Tuning a minibinder against a Moraxella MORN repeat protein

The target is a MORN repeat variant from Moraxella, possibly a single domain of a larger protein.

Target sequence: MLNLEICDNGNHKVVYYRNADDVAIRVTILDLNNNIIQDLISEYDKTGRNICDVLFGKDPTKIIAYREYHFRDNEKHDSGWTDYKKVNGEFVKLHSQSGGWIIKDELSRCDWFYPNGELAFYELFKFDNDIGGMCKEYSYFPNGERIVEFCDEPRLEHFDDYYLDFI

Starting binder: MRMKVVEDAMRYLSREAMKFREKYKDNPEKFKELLELIKEMTFKLFYIYSRAKHNPARPITREQLREIERIMREYERKKREIRRR

Structure prediction before any mutation:
């Protein structure tokens, strides 16, 4: 038996289907007339780890995109993910991410990779004493050299571009 | 929405830091203690936030909501201890 949680943001409704352990196994996006516009099916393993998210549009037989999560050893939380989209019946690998660690209360780092596995850039998260909160900086590795630049958010194609709850 | 709970908690701590910077401008050691506490709690909240932010299912559970409450109660307790001294 699933428990439903409905969030209405004025533009669409998001329906979370949660099992007895409060784990969301399906998330449906409805327009304001209650028509399904997206359906997200989340897979979990026996230990409750989210191992895969599959996105459908209005057509429940056609996958739009999916995210595969990666785990170190037996850790409860993923260490990164790889995104895919479906083009002409075939999955095409998009960008992937690794990292997101909090290291001794100073820095957290997320690495982003091109589909071919080369590092595209990384994000550094740090506590900013002036604002009393987290901020992030981007760093690029063009031609194998490290360049630390403060710039606009890099544009990489990934799952978030397709899922309406993120946009 | 459950994500708003952790976002609001982090925003609250940021506002606290700004208030304490002004309130204790003549007591820099106390401000430093409070800022370090805020930093510690912010990292605990950010860990929950960052993992949920990038998960399409937004997997903040009721257990994690209770953990956020515990973090904020610990903050308030430790904040009072620092300010009392």
């Amino acid at each position: 038996m699933l428990n439903l949680e409905i969030c209405d943001n004025g533009n669409h409704k998001v329906v979370y289907y949660r099992n007895a352990d409060d784990v969301a196994i399906r998330v449906t996006i409805l327009d304001l007339n209650n028509n399904i516009i997206q359906d997200l099916i989340s897979e979990y393993d026996k230990t409750g780890r989210n191992i895969c998210d599959v996105l459908f549009g209005k057509d429940p037989t056609k996958i739009i995109a999916y995210r595969e999560y990666h785990f170190r050893d037996n850790e409860k939380h993923d260490s990164g993910w790889t995104d895919y989209k479906k083009v002409n019946g075939e999955f095409v690998k998009l960008h992937s991410q690794s990292g997101g660690w909090i290291i001794k209360d100073e820095l957290s780092r997320c690495d982003w990779f091109y589909p071919n596995g080369e590092l595209a850039f990384y994000e550094l998260f740090k506590f900013d004493n002036d604002i009393g909160g987290m901020c992030k900086e981007y760093s690029y590795f063009p031609n194998g050299e490290r360049i630390v630049e403060f710039c606009d958010e890099p544009r990489l194609e990934h799952f978030d571009d397709y899922y309406l709850d993120f946009i | 929405m459950r994500m708003k709970v952790v976002e609001d908690a982090m925003r609250y701590l940021s506002r606290e830091a700004m208030k304490f910077r002004e309130k204790y401008k003549d007591n820099p050691e106390k401000f430093k203690e409070l800022l370090e506490l805020i930093k510690e709690m912010t990292f605990k909240l950010f860990y929950i936030y960052s993992r949920a932010k990038h998960n399409p299912a937004r997997p903040i559970t009721r257990e994690q909501l209770r953990e956020i409450e515990r973090i904020m109660r610990e903050y308030e307790r430790k904040k009072r201890e620092i300010r009392r001294r």

The binder is an 85-residue miniprotein with three helices. Helices 1 and 2 meet the target around F125, F127, I131 and M134. The loop after helix 2 sets binder P56 against target L40 and F159, while binder R2 and R62 form salt bridges with target D22. All structures and binding outcomes here are computed, not measured. Each variant is compared with the template, the best design so far, and swaps always refer to binder residues.

1. L13M/K39V/F46L alters a leucine that grazes target G132 and two helix 2 residues: K39 rests on target F127, and F46 on F125 and M134. The variant ranks far lower. No reliable pose emerges, so its contacts cannot tell us which swap is responsible.

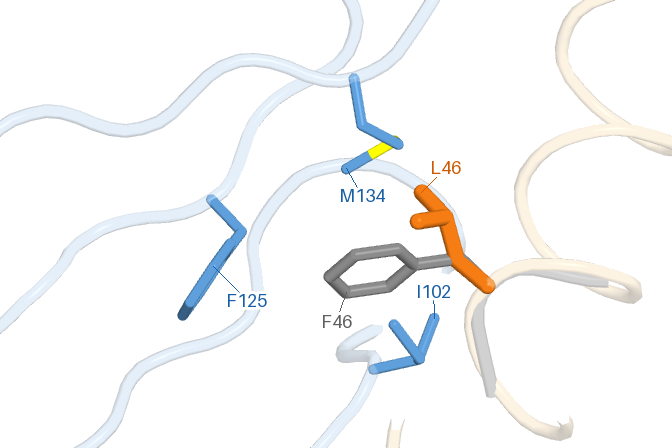
F46L, laid onto the template's pose, near target I102, F125 and M134, with the old side chain gray, the new one orange and target residues blue. Here and below, any dashes link polar atoms that lie close in one sampled model; only those that persist from model to model count as bonds in the text.

2. K39Q/A57V/R58G changes K39 along with two loop residues: A57, loosely facing target A24, V27 and L40, and R58, against target F166. Predicted binding is reduced. Q39 keeps the F127 contact and V57 fits more snugly, but G58 loses F166. Glycine may also make the loop too flexible.

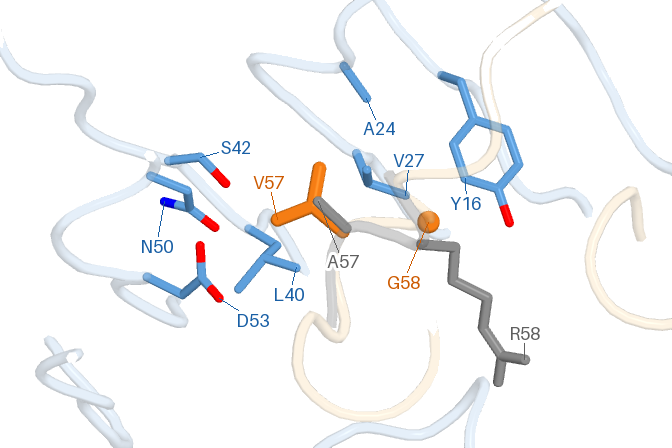
A57V and R58G near target A24, V27 and L40.

3. In L35Y/I38D/N55F, the first two positions cover target F127, with L35 also reaching N129, while N55 lies near target Y69. This is a much poorer predicted binder. Y35 adds a hydrogen bond to N129 and F55 meets Y69, but D38 leaves F127. A carboxylate is probably ill suited to that aromatic surface.

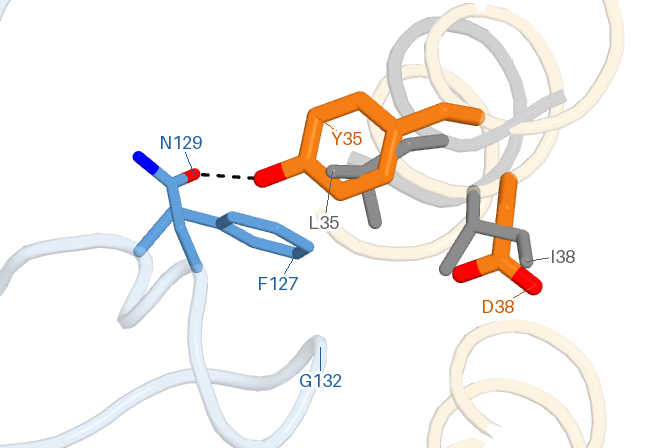
L35Y and I38D near target F127, N129 and G132.

4. T42E/F46A/R62A replaces two residues touching target M134, plus the helix 3 arginine paired with target D22. It is predicted to destabilize the complex greatly. E42 retains only F127, A46 hardly reaches M134, and A62 keeps a backbone hydrogen bond but no salt bridge. Thinner hydrophobic cover and lost charge pairing could both contribute.

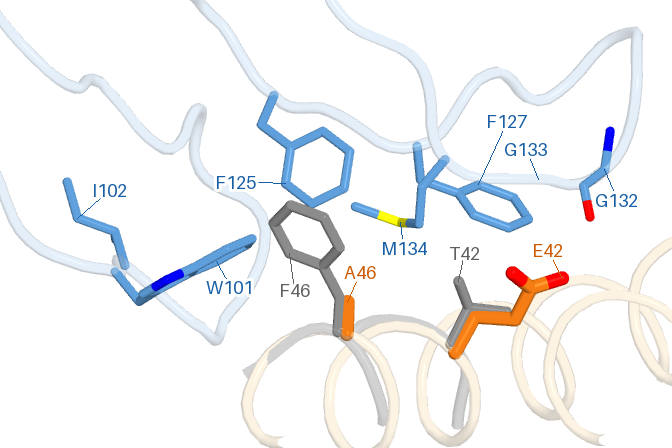
T42E and F46A near target F125, F127 and M134.

5. R2V/F43M/R51K targets R2, paired with target E5 and D22; F43, against target I102, E106, F127 and M134; and R51, bonded to target D78. Predicted binding falls sharply. The pose shifts, V2 has no lasting contact, M43 meets I103 and M134, and K51 only brushes D78. The lost salt bridges are a plausible cause.

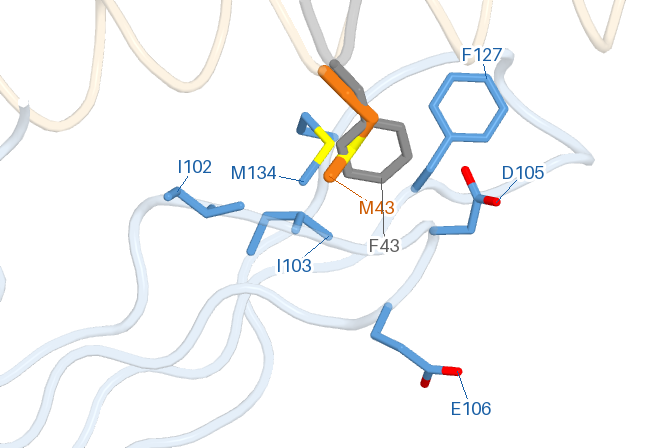
F43M near target I102, I103, F127 and M134.

6. K39H/R51K/N55W revisits the residues by target F127, D78 and Y69, respectively. It ranks lower. H39 stays on F127, K51 hydrogen-bonds to target H77, and W55 lies against N50, Y69 and D78, hydrogen-bonding to the last. These gains may not make up for leaving D78 without its salt bridge.

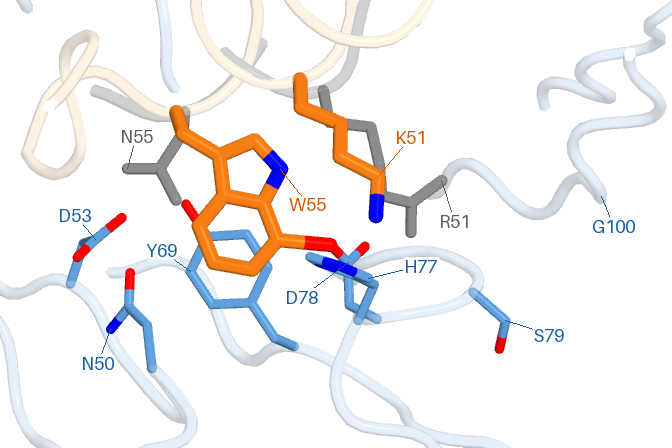
N55W and R51K near target Y69, H77 and D78.

7. R2V/F43I/F46Y swaps the arginine at target E5 and D22 and both phenylalanines over target M134. The result is a far poorer predicted binder. Y46 extends to I102 and hydrogen-bonds to S108, but V2 and I43 contribute almost no contact. Their losses may mask any benefit from the tyrosine.

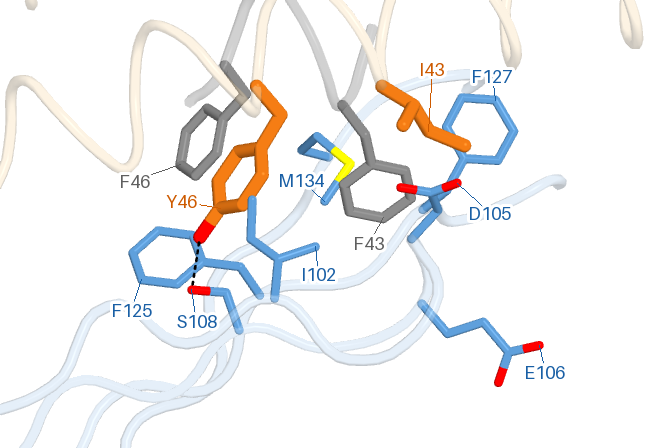
F46Y and F43I near target I102, S108, F125 and M134.

8. F46W/H54R/N55K changes the ring on target F125 and M134, a histidine whose backbone bonds to target R67, and the asparagine near target Y69. The variant is predicted to stabilize the complex and becomes the template. W46 keeps its partners, and R54 keeps the backbone bond while reaching target W81 and W112. K55 rests on Y69 and takes over the D78 salt bridge from R51. Long cationic side chains plausibly suit this acidic, aromatic area, though no swap is tested alone.

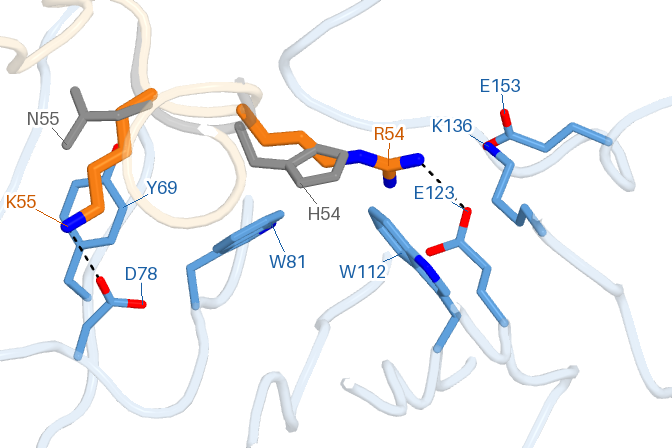
H54R and N55K near target Y69, D78, W81 and W112.

9. F20L/F43L/A57T involves F20, which has no persistent target contact; F43, now against target D105, F127 and M134; and A57, still loosely placed by target A24, V27 and L40. Predicted binding improves, and all three swaps are carried forward. L20 stays off the target, L43 touches only M134, and T57 fills in against A24, V27 and L40. Elsewhere, binder K39 pairs with target E106, R54 pairs with D78, and the I60 backbone bonds to R18. The gain may come partly from this resettling, since valine made similar contacts at 57 in a variant that ranked lower.

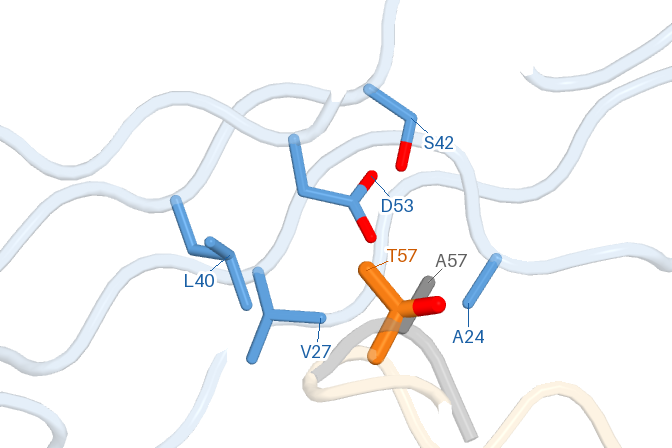
A57T near target A24, V27 and L40.

10. T42P/R51Y/R54V alters T42, on target F127 and M134; R51, on target H77; and R54, now bonded through its side chain to target D78 and Q97. It ranks far below the template. P42 scarcely meets M134, Y51 stays on H77, and V54 keeps only the backbone bond to R67. Proline probably distorts helix 2, and valine cannot replace arginine's polar bonds.

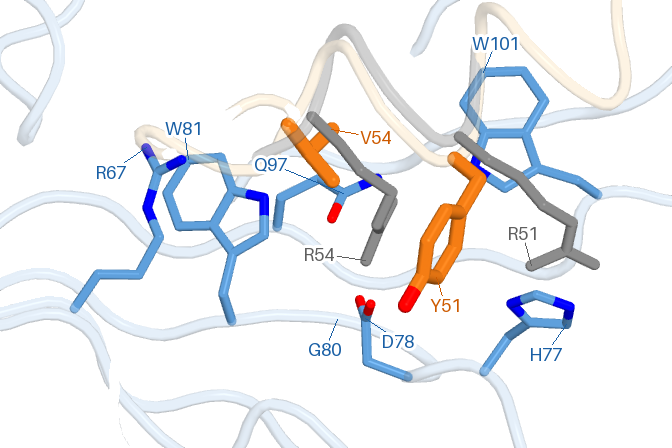
R54V and R51Y near target H77, D78 and Q97.

11. R21N/R51L/R54Q exchanges three arginines: R21 bonds to the backbone of target N129, R51 rests on H77, and R54 engages D78 and Q97. Predicted binding is greatly reduced. N21 loses touch, L51 keeps H77, and Q54 moves against target W101, giving up D78 and Q97. Shorter, neutral side chains seem to lack the necessary reach and charge.

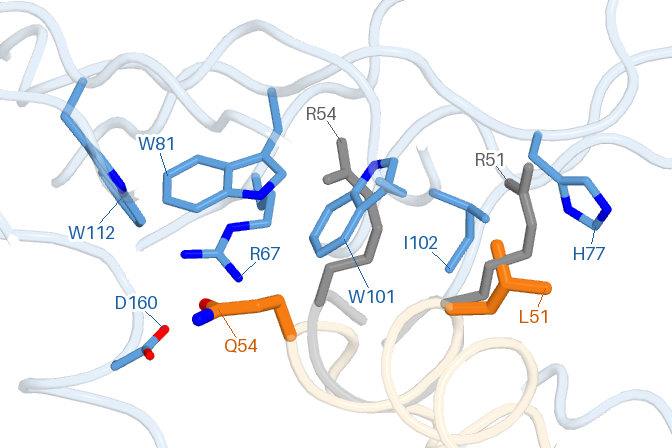
R54Q and R51L near target H77, W81 and W101.

12. R2P/S14A/R62K changes both arginines at target D22 and a serine bonded to the backbone of target I131. The complex is predicted to be much less stable. P2 forms no salt bridges, A14 lacks the bonding hydroxyl, and K62 touches D22 without the former backbone bond. Several polar anchors vanish together, which likely accounts for the drop.

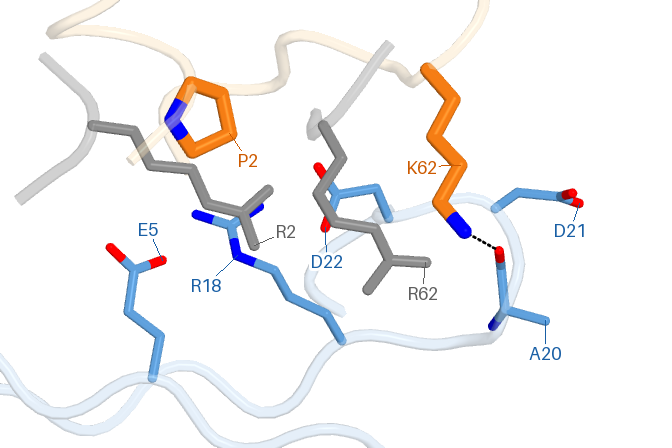
R2P and R62K near target E5, R18 and D22.

13. L43Q/S50N/R58M replaces the leucine on target M134 and two residues that skim target W101 and D165, respectively. This is a poorer predicted binder. N50 gains a hydrogen bond to the backbone of target G100, but Q43 leaves M134 and M58 makes no regular contact. Losing nonpolar cover at M134 may outweigh the new bond.

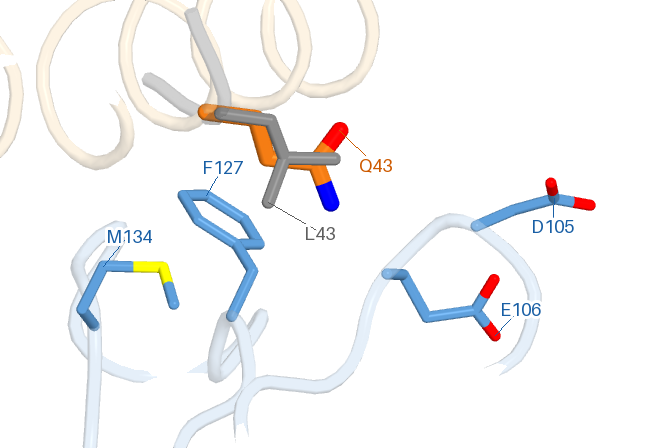
L43Q near target E106, F127 and M134.

14. L13R/P56D/I60E puts charges in place of L13, near target G132; P56, against target L40, D53 and F159; and I60, whose backbone bonds to target R18. It ranks far lower, and no dependable pose is found. One possibility is that aspartate at 56 loosens the loop and brings a like charge next to target D53.

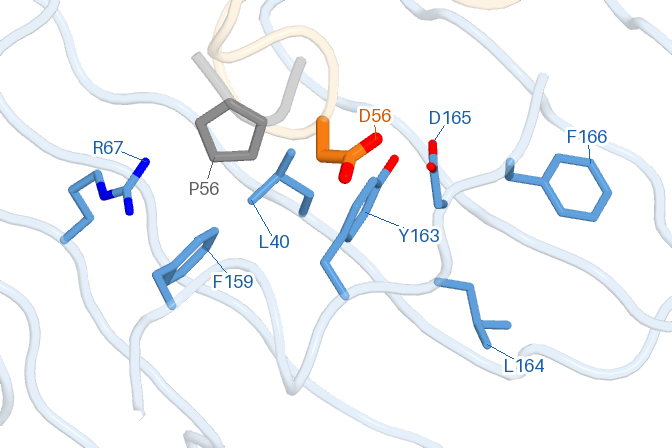
P56D near target L40, R67 and F159.

15. M1H/R2N/K39V changes M1, just brushing target Y16, and two salt-bridging residues: R2 at target E5 and D22, and K39 at target E106. Predicted binding drops steeply. H1 and N2 make only glancing contacts, while V39 keeps F127 but loses E106. Target acids left without partners are the likely cost.

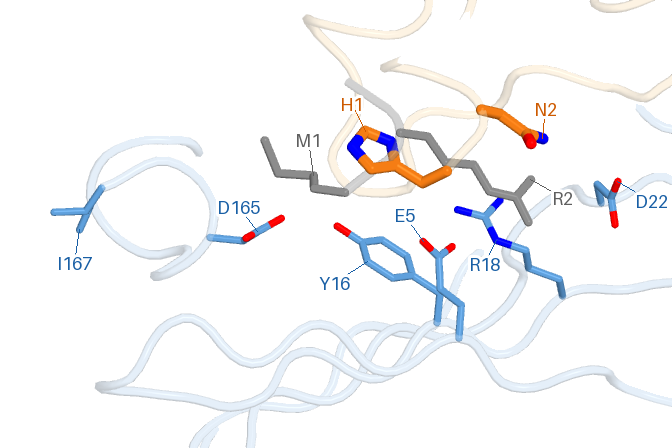
R2N and M1H near target E5, Y16, R18 and D22.

16. L35K/T57N/R62N swaps L35, on target F127 and N129; T57, against target A24, V27 and L40; and R62, at target D22. It is predicted to destabilize the complex substantially. K35 leaves F127, N57 trades its close fit for hydrogen bonds to target Y44 and the A24 backbone, and N62 bonds to D22. The extra hydrogen bonds apparently cannot repay the lost hydrophobic contact.

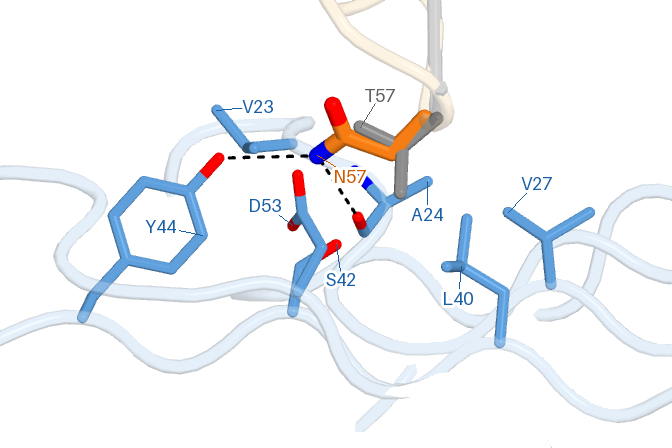
T57N near target A24, V27, L40 and Y44.

The best design is variant 9, which carries F20L/F43L/F46W/H54R/N55K/A57T. It ranks far above the start, and its interface is predicted with confidence.

Final binder: MRMKVVEDAMRYLSREAMKLREKYKDNPEKFKELLELIKEMTLKLWYIYSRAKRKPTRPITREQLREIERIMREYERKKREIRRR

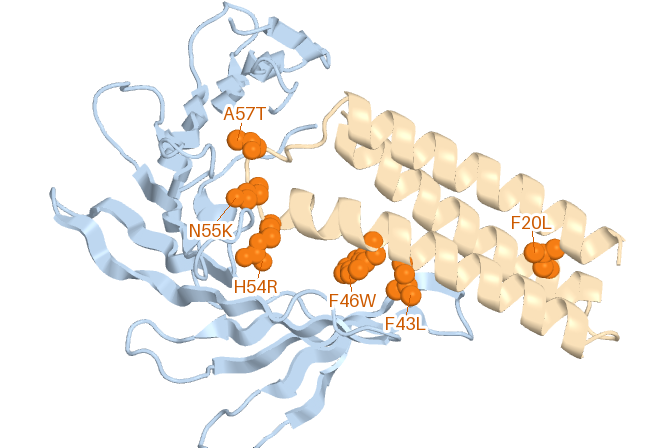
The whole final complex, with the target pale blue, the binder pale orange and side chains that differ from the start as orange spheres.

What does this target want? Because swaps always came in groups, the preferences at single positions are inferences. The predictions favor hydrophobic cover over target F125, F127 and M134, supplied by binder L35, I38, T42, L43 and a large aromatic at 46, here tryptophan. In the loop, they favor proline at 56 and a compact threonine at 57 against the patch around target L40.

Around these patches, the predictions favor positive charge facing the target's acids: binder R2 for E5 and D22, K39 for E106, and R54 for D78, flanked by R51 on H77 and K55 on Y69. Binder S14 and R21 hydrogen-bond to the backbone of target I131 and N129, and R62 holds on to D22.

The predictions argue against charges at binder positions 35, 38, 42 and 56, proline within helix 2, neutral replacements for the salt-bridging residues, and hydrogen bonds gained at the expense of hydrophobic contact.